Designing a minibinder against ATP synthase subunit delta

A lone methionine sits among the leucines, alanines and tyrosines of the target site, a mostly helical surface flanked by charged residues and loops. The target is ATP synthase subunit delta from Caldanaerobius, possibly just one domain of it. All structures and binding effects here come from modelling, and none is an experimental result.

Target sequence: MAEIIAKRYGTAFYNACEDTDIKLCLAQLGEVCSMLSNYIEALKNPVIGYEKKQTAIVKALSGYDARVVNLVLLLIKNNHIDELKDVYEYANRMYMDMHNVKVVKVVSARPLNAEVLEKIHKKLNVKKDYIVKIENEVDPRILGGFQLKLDNRILDLSVVNRLREVKKSLQNVDVSR

Starting binder sequence: MKDELKQLKKEMKSLLKIVKEIAKDIKKKSGNKQDLQQARAIFQMLVKFYKVRLKRLKKEEEE

Here is the predicted structure of the unmutated complex.
């Protein structure tokens, strides 16, 4: 039961914040989850009407993103506020799964050998902000060297600069094979 | 920033009003000790969030 609720509300919250705001929304939700942890019994108590709980929550969370406030209110209204921690943990796990693995496609005219791929992998993992997986894609229309594609994101400039020497080395080694 | 601190302090008065209304409803419907403790818990919750907002505004002012 708790896992079903966490998945349902966590996914809905994540999707509501998916684009530019998810990291901020999760930070706020985590803070709110921690701060509310000792008051769950009061928020569950049916003698306190929903309207009074709503007024208190809107006032308490007035500095937080509307999506965070709305999630808390929805959980209270549906008698699921005791699941708030599990909802947060599920949404946070979704974020970590979505952002911990990045696939970089290395497009070259011919298959690259393992030594070259390892050098590229090494250069891409300098800061360990994420796990990089390399996929070598062959496109005979590439006349020399290689191109890098990251799924739906443009590589940041510092990553491209770190790869410049590897790219030059590949252009010199060769198309004559 | 100074105006936001003034607004926050004025909102403390409204927090007390919310809690008084909750306590009144509990006395009307139930009146038992455990339910009245829940009104106190709501007040403590509101004060906790108020202190966090106040601390955050003071930190931003210092920066």

The 63-residue binder meets the target with two helices. The first lies along target Val47, Ile48 and the stretch from Lys52 to Lys59. The second reaches the methionine, target Met35, and nearby target Leu36, Tyr39 and Ala60. Each variant mutates the running best, initially this starting design, and is compared with it.

1. Q: What does Ser14Leu/Lys48Tyr/Phe49His/Arg56His do to the starting design?

A: Predicted binding is greatly reduced, and the model cannot place the binder reliably. Binder Ser14 had hydrogen-bonded to target Lys59, Lys48 had rested on target Met35 and Tyr39, and Arg56 had paired with target Glu31. Binder Phe49 had nestled among target Met35, Leu36, Ala60, Leu61 and Tyr64. Polar histidine may suit those greasy surroundings poorly, but any of the mutations could contribute.

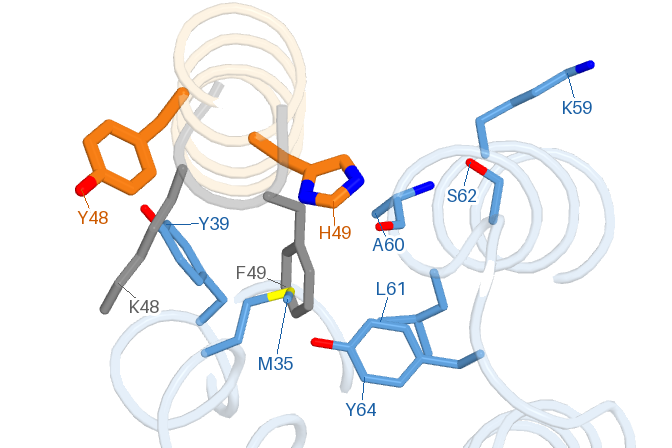
Phe49His and Lys48Tyr near target Met35, Tyr39 and Tyr64, with old side chains gray, new ones orange and target residues blue. Here and below, any dashes link polar atoms that lie close in one sampled model; a bond that most other predictions lack is treated as absent in the text.

2. Q: How does Asp35Glu/Ile42Phe/Phe49Met/Arg56Ser fare?

A: It comes out far behind in the prediction, with no dependable binding geometry. Glutamate lengthens binder Asp35, which hydrogen-bonded to target Asn45, and phenylalanine adds bulk beside target Ala42. Methionine keeps binder position 49 hydrophobic but lacks a flat ring, while serine cannot form the salt bridge to target Glu31.

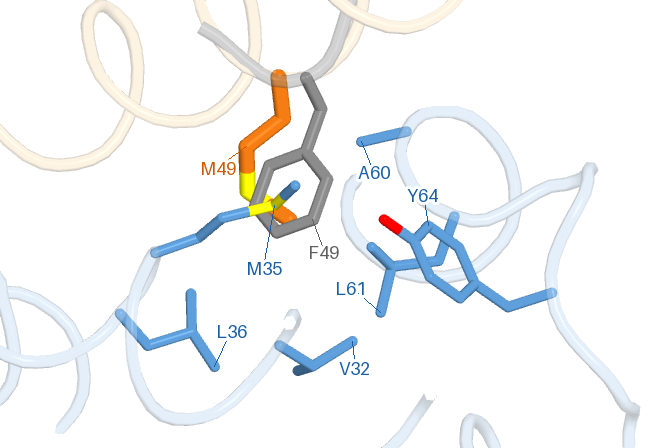
Phe49Met among target Met35, Leu36, Ala60, Leu61 and Tyr64.

3. Q: What about Lys48Tyr/Phe49Val/Val52Lys/Arg53Thr, all on the second helix?

A: This is expected to be a much weaker binder, and its placement is uncertain. Binder Lys48, Phe49 and Val52 all leaned on target Met35, while Arg53 hydrogen-bonded to target Ser62. Shrinking the phenylalanine and putting a charge in place of the valine plausibly strips nonpolar cover from that methionine.

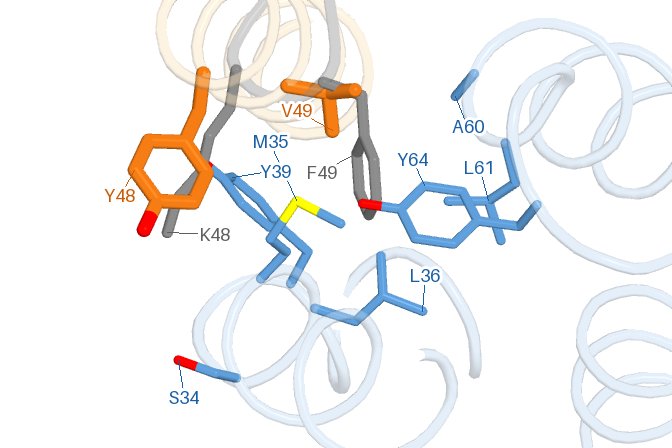
Phe49Val and Lys48Tyr near target Met35, Leu36 and Tyr39.

4. Q: How does the binder respond to Ile26Val/Lys29Arg/Ile42Ala/Val52Ile?

A: Predicted binding is sharply reduced, and no convincing complex emerges. Binder Ile26 and Lys29 had met the target loop at Val47, Ile42 had touched target Ala42, and Val52 had touched target Met35. Trimming both isoleucines could leave gaps, though the cause is unresolved. Chemically mild mutations can be costly together.

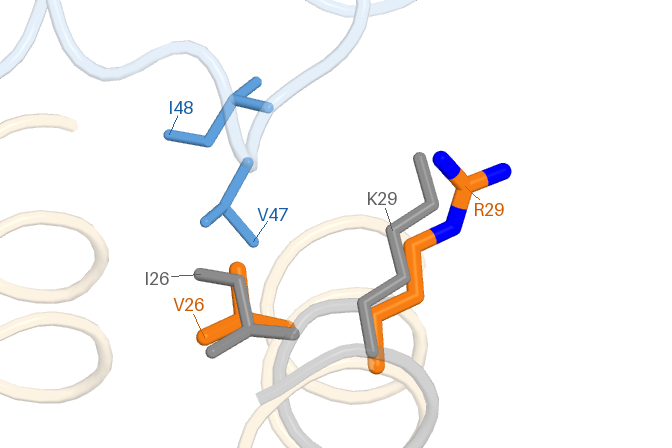
Ile26Val and Lys29Arg beside target Val47 and Ile48.

5. Q: What follows from Gln38His alone?

A: The variant comes out far ahead in the prediction and becomes the running best. On the second helix, binder Gln38 had hydrogen-bonded to the backbone of target Ala42 and lain against Ala42 and Asn45. Histidine keeps that packing, extends it to target Glu41, and moves the hydrogen bond to target Asn45. A flat ring with polar nitrogens seems well suited to this partly polar helix end.

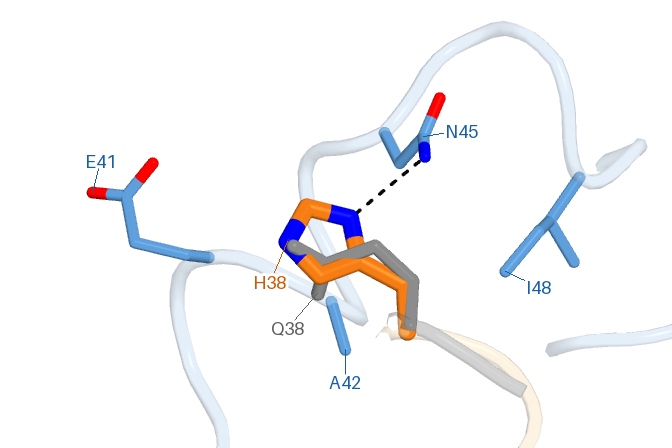
Gln38His with target Glu41, Ala42, Asn45 and Ile48.

6. Q: With His38 carried forward, what is the effect of Arg56Glu?

A: Predicted binding is reduced, so the mutation is dropped. Binder Arg56, late in the second helix, formed a salt bridge with target Glu31, whereas glutamate finds no lasting partner. Replacing an attraction with neighbouring negative charges is the likely cost.

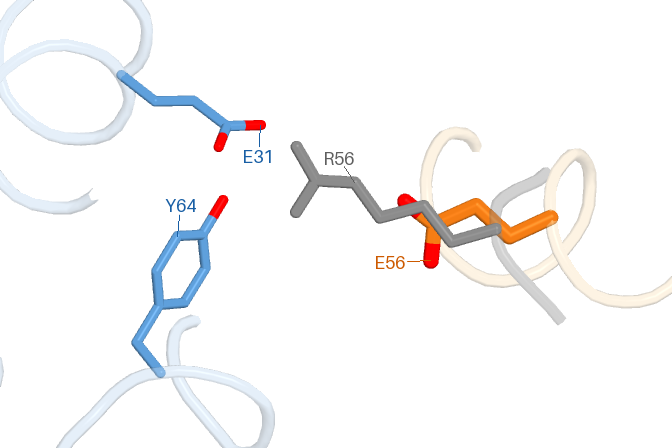
Arg56Glu near target Glu31 and Tyr64.

7. Q: Where does Glu21Trp/Ile22Gln/Asp25Tyr/Met45Val land?

A: Far behind in the prediction, without a trustworthy docked arrangement. Binder Glu21 only grazed target Lys52, but Asp25 made a salt bridge to it, and Ile22 lay against it and target Ile48. Binder Met45 reached target Leu36, Tyr39, Leu43 and Ile57, a hydrophobic cluster that short, branched valine probably cannot span. The losses cannot be weighed separately.

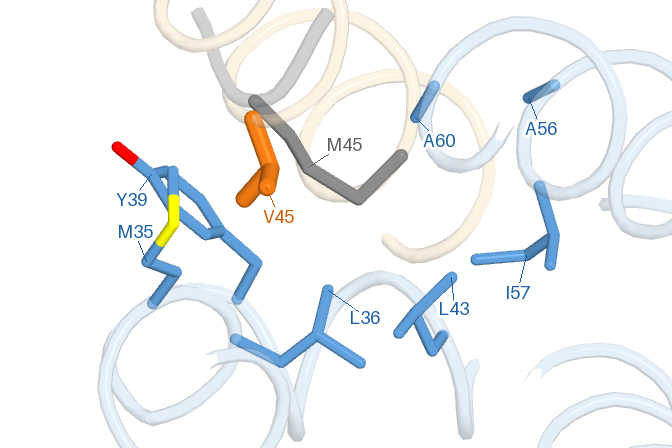
Met45Val near target Leu36, Tyr39, Leu43 and Ile57, with the variant overlaid on the earlier design's pose.

8. Q: What happens with Glu11Arg/Glu21Trp/Leu46Arg/Phe49Leu?

A: A much weaker binder is expected, and the model settles on no clear orientation. In the running best, binder Glu11 pairs with target Lys59, and Leu46 sits against target Ala56, Lys59 and Ala60. Arginines at both positions would bring positive charge toward that lysine. The loss of the binder's Phe49 ring may add to the damage.

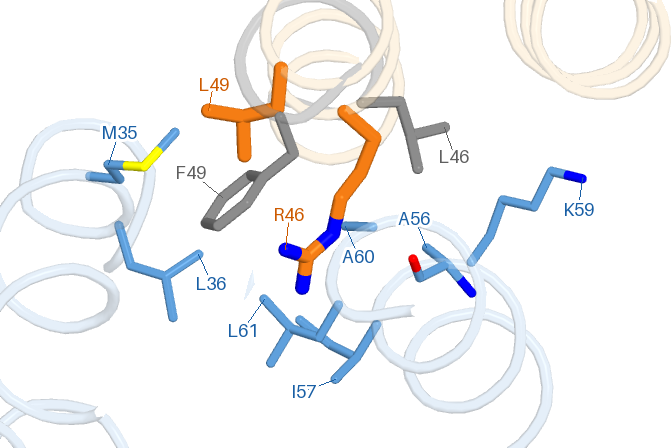
Phe49Leu and Leu46Arg near target Met35, Ala56, Lys59 and Ala60, superimposed on the earlier design's pose.

9. Q: How does Leu15Ile/Asp25Gln/Leu46Met/Lys48Ser compare?

A: Predicted binding is improved, and all four mutations join the running best. Binder Gln25 trades the salt bridge with target Lys52 for packing against it, plus hydrogen bonds to target Glu51 and the Gly49 backbone. Binder Met46 keeps leucine's partners, and Phe49 now also reaches target Val32. Meanwhile, binder Ile15 loses touch with target Lys59, and Ser48 only brushes target Met35 and Tyr39. The new hydrogen bonds may help, but no mutation is isolated here.

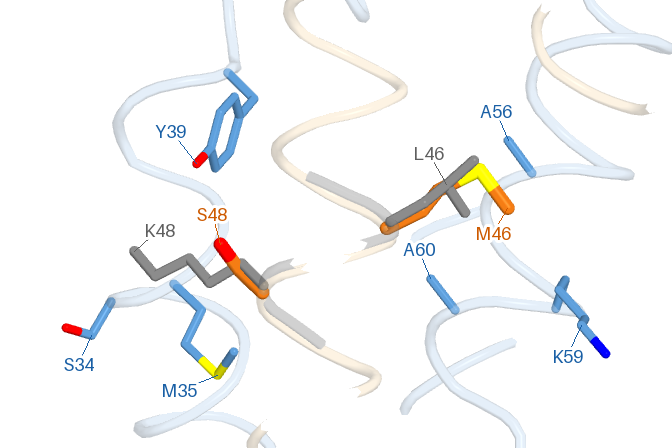
Leu46Met and Lys48Ser with target Met35, Tyr39, Ala56, Lys59 and Ala60.

10. Q: What does Lys28Asp do on the first helix?

A: Predicted binding is essentially unchanged, and the running best stands. Neither side chain makes a sustained contact with the target, which probably explains why this charge reversal matters so little.

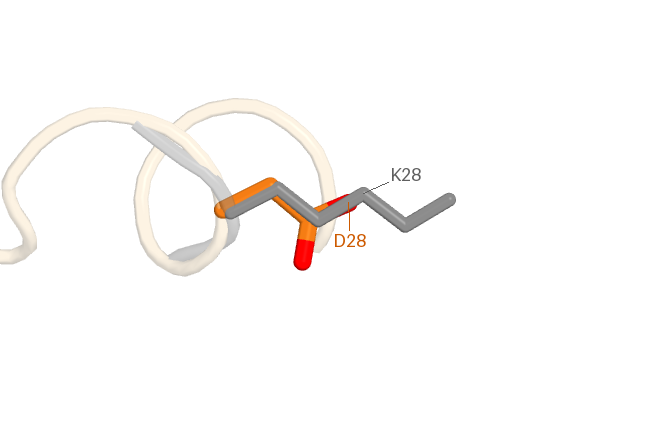
Lys28Asp, with no target residue near enough to be drawn.

11. Q: What is the outcome for His38Leu/Ala41Ser/Ile42Arg/Phe49Tyr?

A: The prediction puts it far behind and leaves its position on the target unresolved. Leucine cannot make binder His38's hydrogen bond to target Asn45. Binder Ala41 and Ile42 made only glancing contacts, but their replacements add polarity near target Ala42. Tyrosine keeps the ring at binder position 49 while adding a hydroxyl that may be hard to bury.

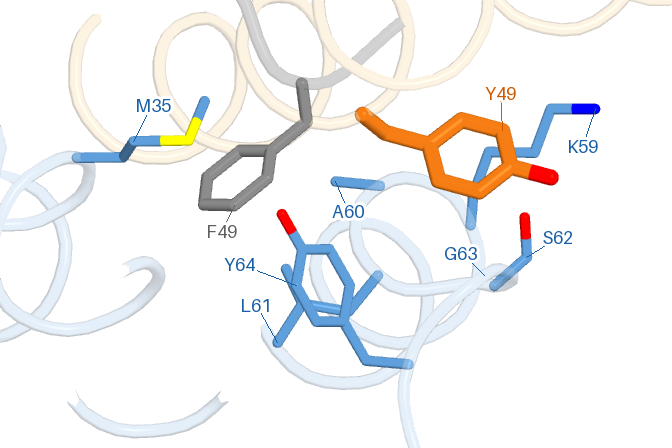
Phe49Tyr near target Met35, Ala60, Leu61 and Tyr64, laid over the earlier design's pose.

12. Q: And His38Phe/Gln44Val/Phe49Asn/Arg56Lys?

A: Predicted binding is heavily reduced, with no reliable fit. Phenylalanine offers a ring at binder position 38 but no hydrogen bond. Valine shortens binder Gln44, which lay on target Tyr39, and asparagine puts a small polar group into the hydrophobic patch around target Leu36. Binder Arg56 no longer has a persistent partner in the running best, so its replacement is a less obvious suspect.

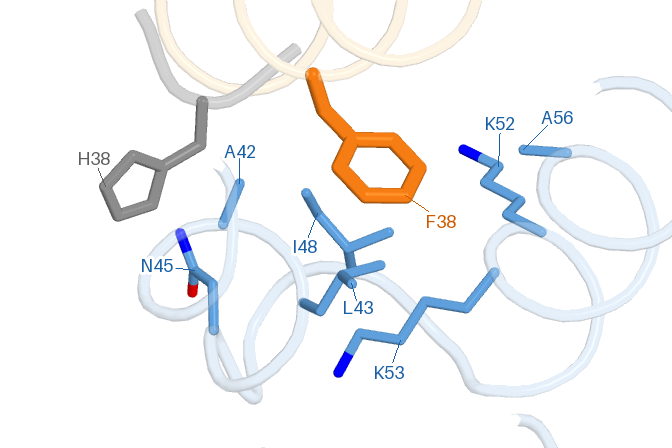
His38Phe near target Ala42, Leu43, Asn45 and Ile48.

13. Q: What comes of Ser14Glu/Lys29Trp/Met45Val/Phe49Met?

A: The variant is expected to be a far weaker binder, and its binding mode is unclear. Binder Ser14 by now only skims target Lys59, but Lys29 hydrogen-bonds to the backbone of target Val47, a bond that bulky tryptophan might not preserve. Changing binder Met45 and Phe49 together probably disrupts the hydrophobic centre, where both meet target Leu36.

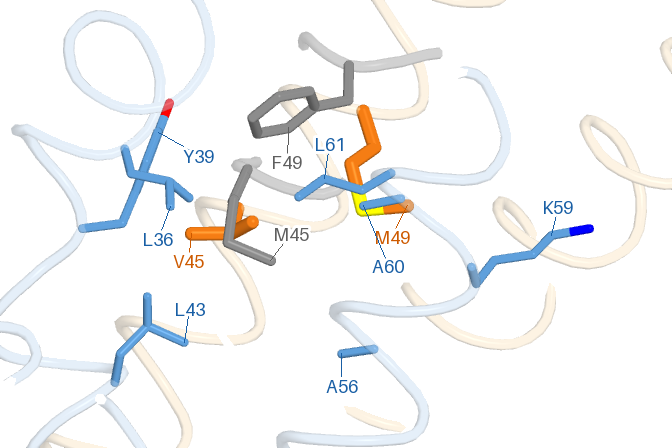
Met45Val and Phe49Met near target Leu36, Tyr39, Leu43 and Ala60, placed onto the earlier design's pose.

14. Q: How does Ile26Ala perform by itself?

A: It comes out behind in the prediction and is not kept. Binder Ile26, on the first helix, covered target Val47 and Ile48, while alanine scarcely reaches Val47. Binder Gln25 also loses its hold on target Glu51 and Lys52. Binder Ile42 gains packing against target Ala42 and Leu43, apparently too little to compensate. The greasy loop seems to need a substantial hydrophobic partner.

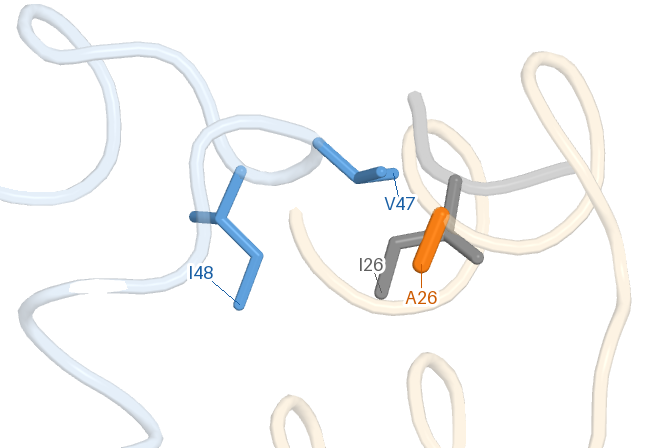
Ile26Ala beside target Val47 and Ile48.

15. Q: What difference does Ser48Met make?

A: Predicted binding stays about level, so serine remains. Methionine settles against target Met35 and Tyr39, which serine hardly reached, and binder Arg53 gains a hydrogen bond to the backbone of target Ala60. However, binder Gln44 leaves target Tyr39, and Phe49 leaves target Val32. The gains and losses may simply cancel.

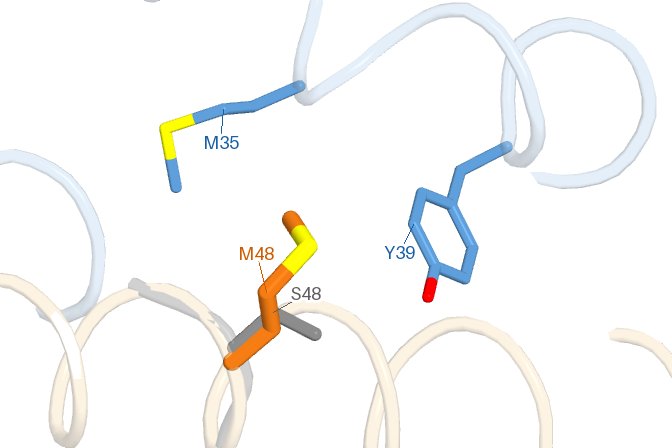
Ser48Met with target Met35 and Tyr39.

16. Q: How does the first helix take Ile18Phe?

A: A weaker binder is expected, and isoleucine stays. Binder Ile18 fitted against target Thr55, Ala56 and Lys59, and the ring exchanges Lys59 for target Lys52. Binder Ile42 and Met45 gain packing, but Glu11 loses its salt bridge to target Lys59, and Gln25 its hydrogen bonds to target Gly49 and Glu51. The larger side chain may nudge the helix out of alignment.

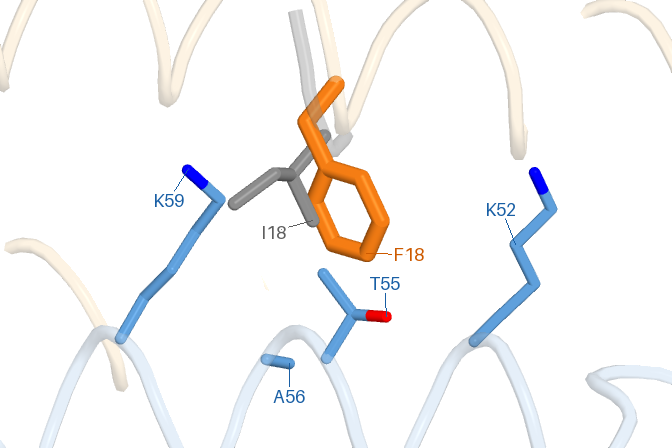
Ile18Phe against target Lys52, Thr55, Ala56 and Lys59.

17. Q: What does Lys29Arg do on its own?

A: Predicted binding is effectively unchanged, and lysine is retained. Both long, basic side chains lie on target Val47 and hydrogen-bond to its backbone, while binder Ile42 picks up packing against target Ala42. This suggests that Lys29Arg alone does not account for the result of variant 4.

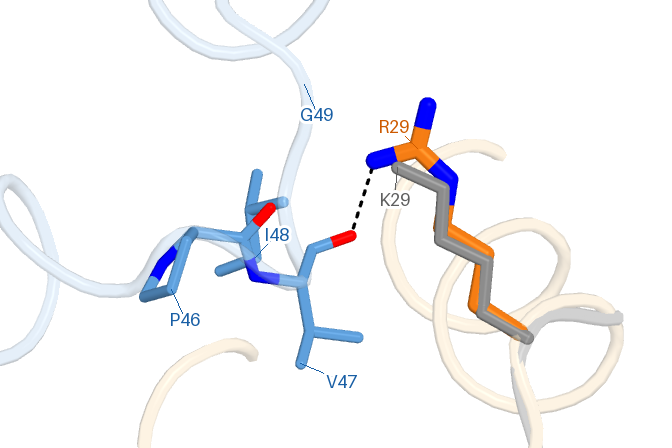
Lys29Arg at the target loop from Pro46 to Gly49.

18. Q: What about the combination Asp3Glu/Leu8Phe/Lys29Arg/Gln37Glu?

A: It comes out roughly even in the prediction and is not adopted. Binder Arg29 again reproduces lysine's contacts with target Val47. Binder positions 3, 8 and 37 have no regular target contact before or after mutation, which fits the lack of effect.

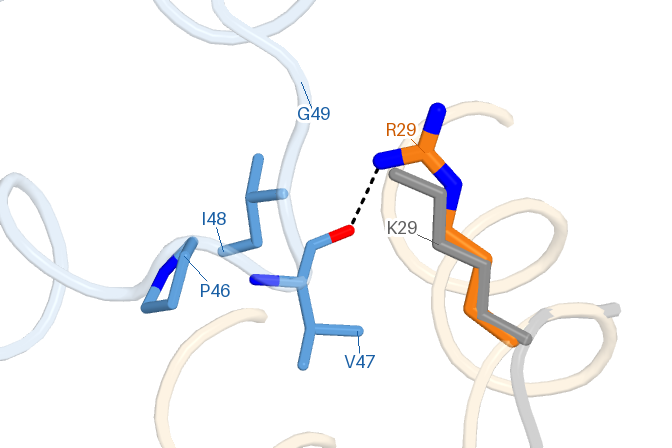
Lys29Arg alongside target Pro46, Val47, Ile48 and Gly49.

The best design overall is variant 9, carrying Leu15Ile/Asp25Gln/Gln38His/Leu46Met/Lys48Ser. It comes out far ahead of the start in the prediction, and its interface is modelled with confidence.

Final binder sequence: MKDELKQLKKEMKSILKIVKEIAKQIKKKSGNKQDLQHARAIFQMMVSFYKVRLKRLKKEEEE

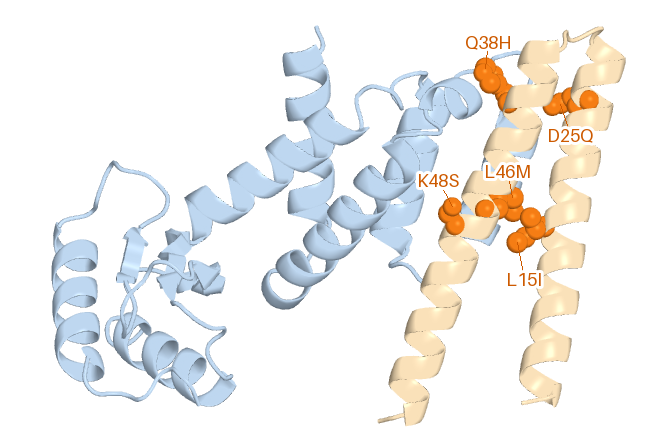
The whole final complex, with the target pale blue, the binder pale orange and side chains that differ from the start as orange spheres.

What, then, does this target want? The predictions favor a hydrophobic centre, with binder Phe49 and Val52 against target Met35, Met45 reaching target Leu36 and Leu43, and Met46 over target Ala56 and Ala60. Every variant replacing Phe49 or Met45 falls far behind, though always with other mutations present. On the first helix, the predictions prefer isoleucine to an aromatic ring at binder position 18, and to alanine at position 26.

Around that centre, they favor well-placed polar groups. The clearest is binder His38, which both packs and hydrogen-bonds at target Asn45. Binder Gln25 meets target Gly49 and Glu51, Glu11 pairs with target Lys59, and either lysine or arginine serves at position 29. Binder position 48 accepts serine or methionine, and positions 3, 8, 28 and 37 tolerate the mutations tried. The predictions argue against an acid at binder position 56 near target Glu31, and against combinations that shrink the central hydrophobic side chains or make them polar.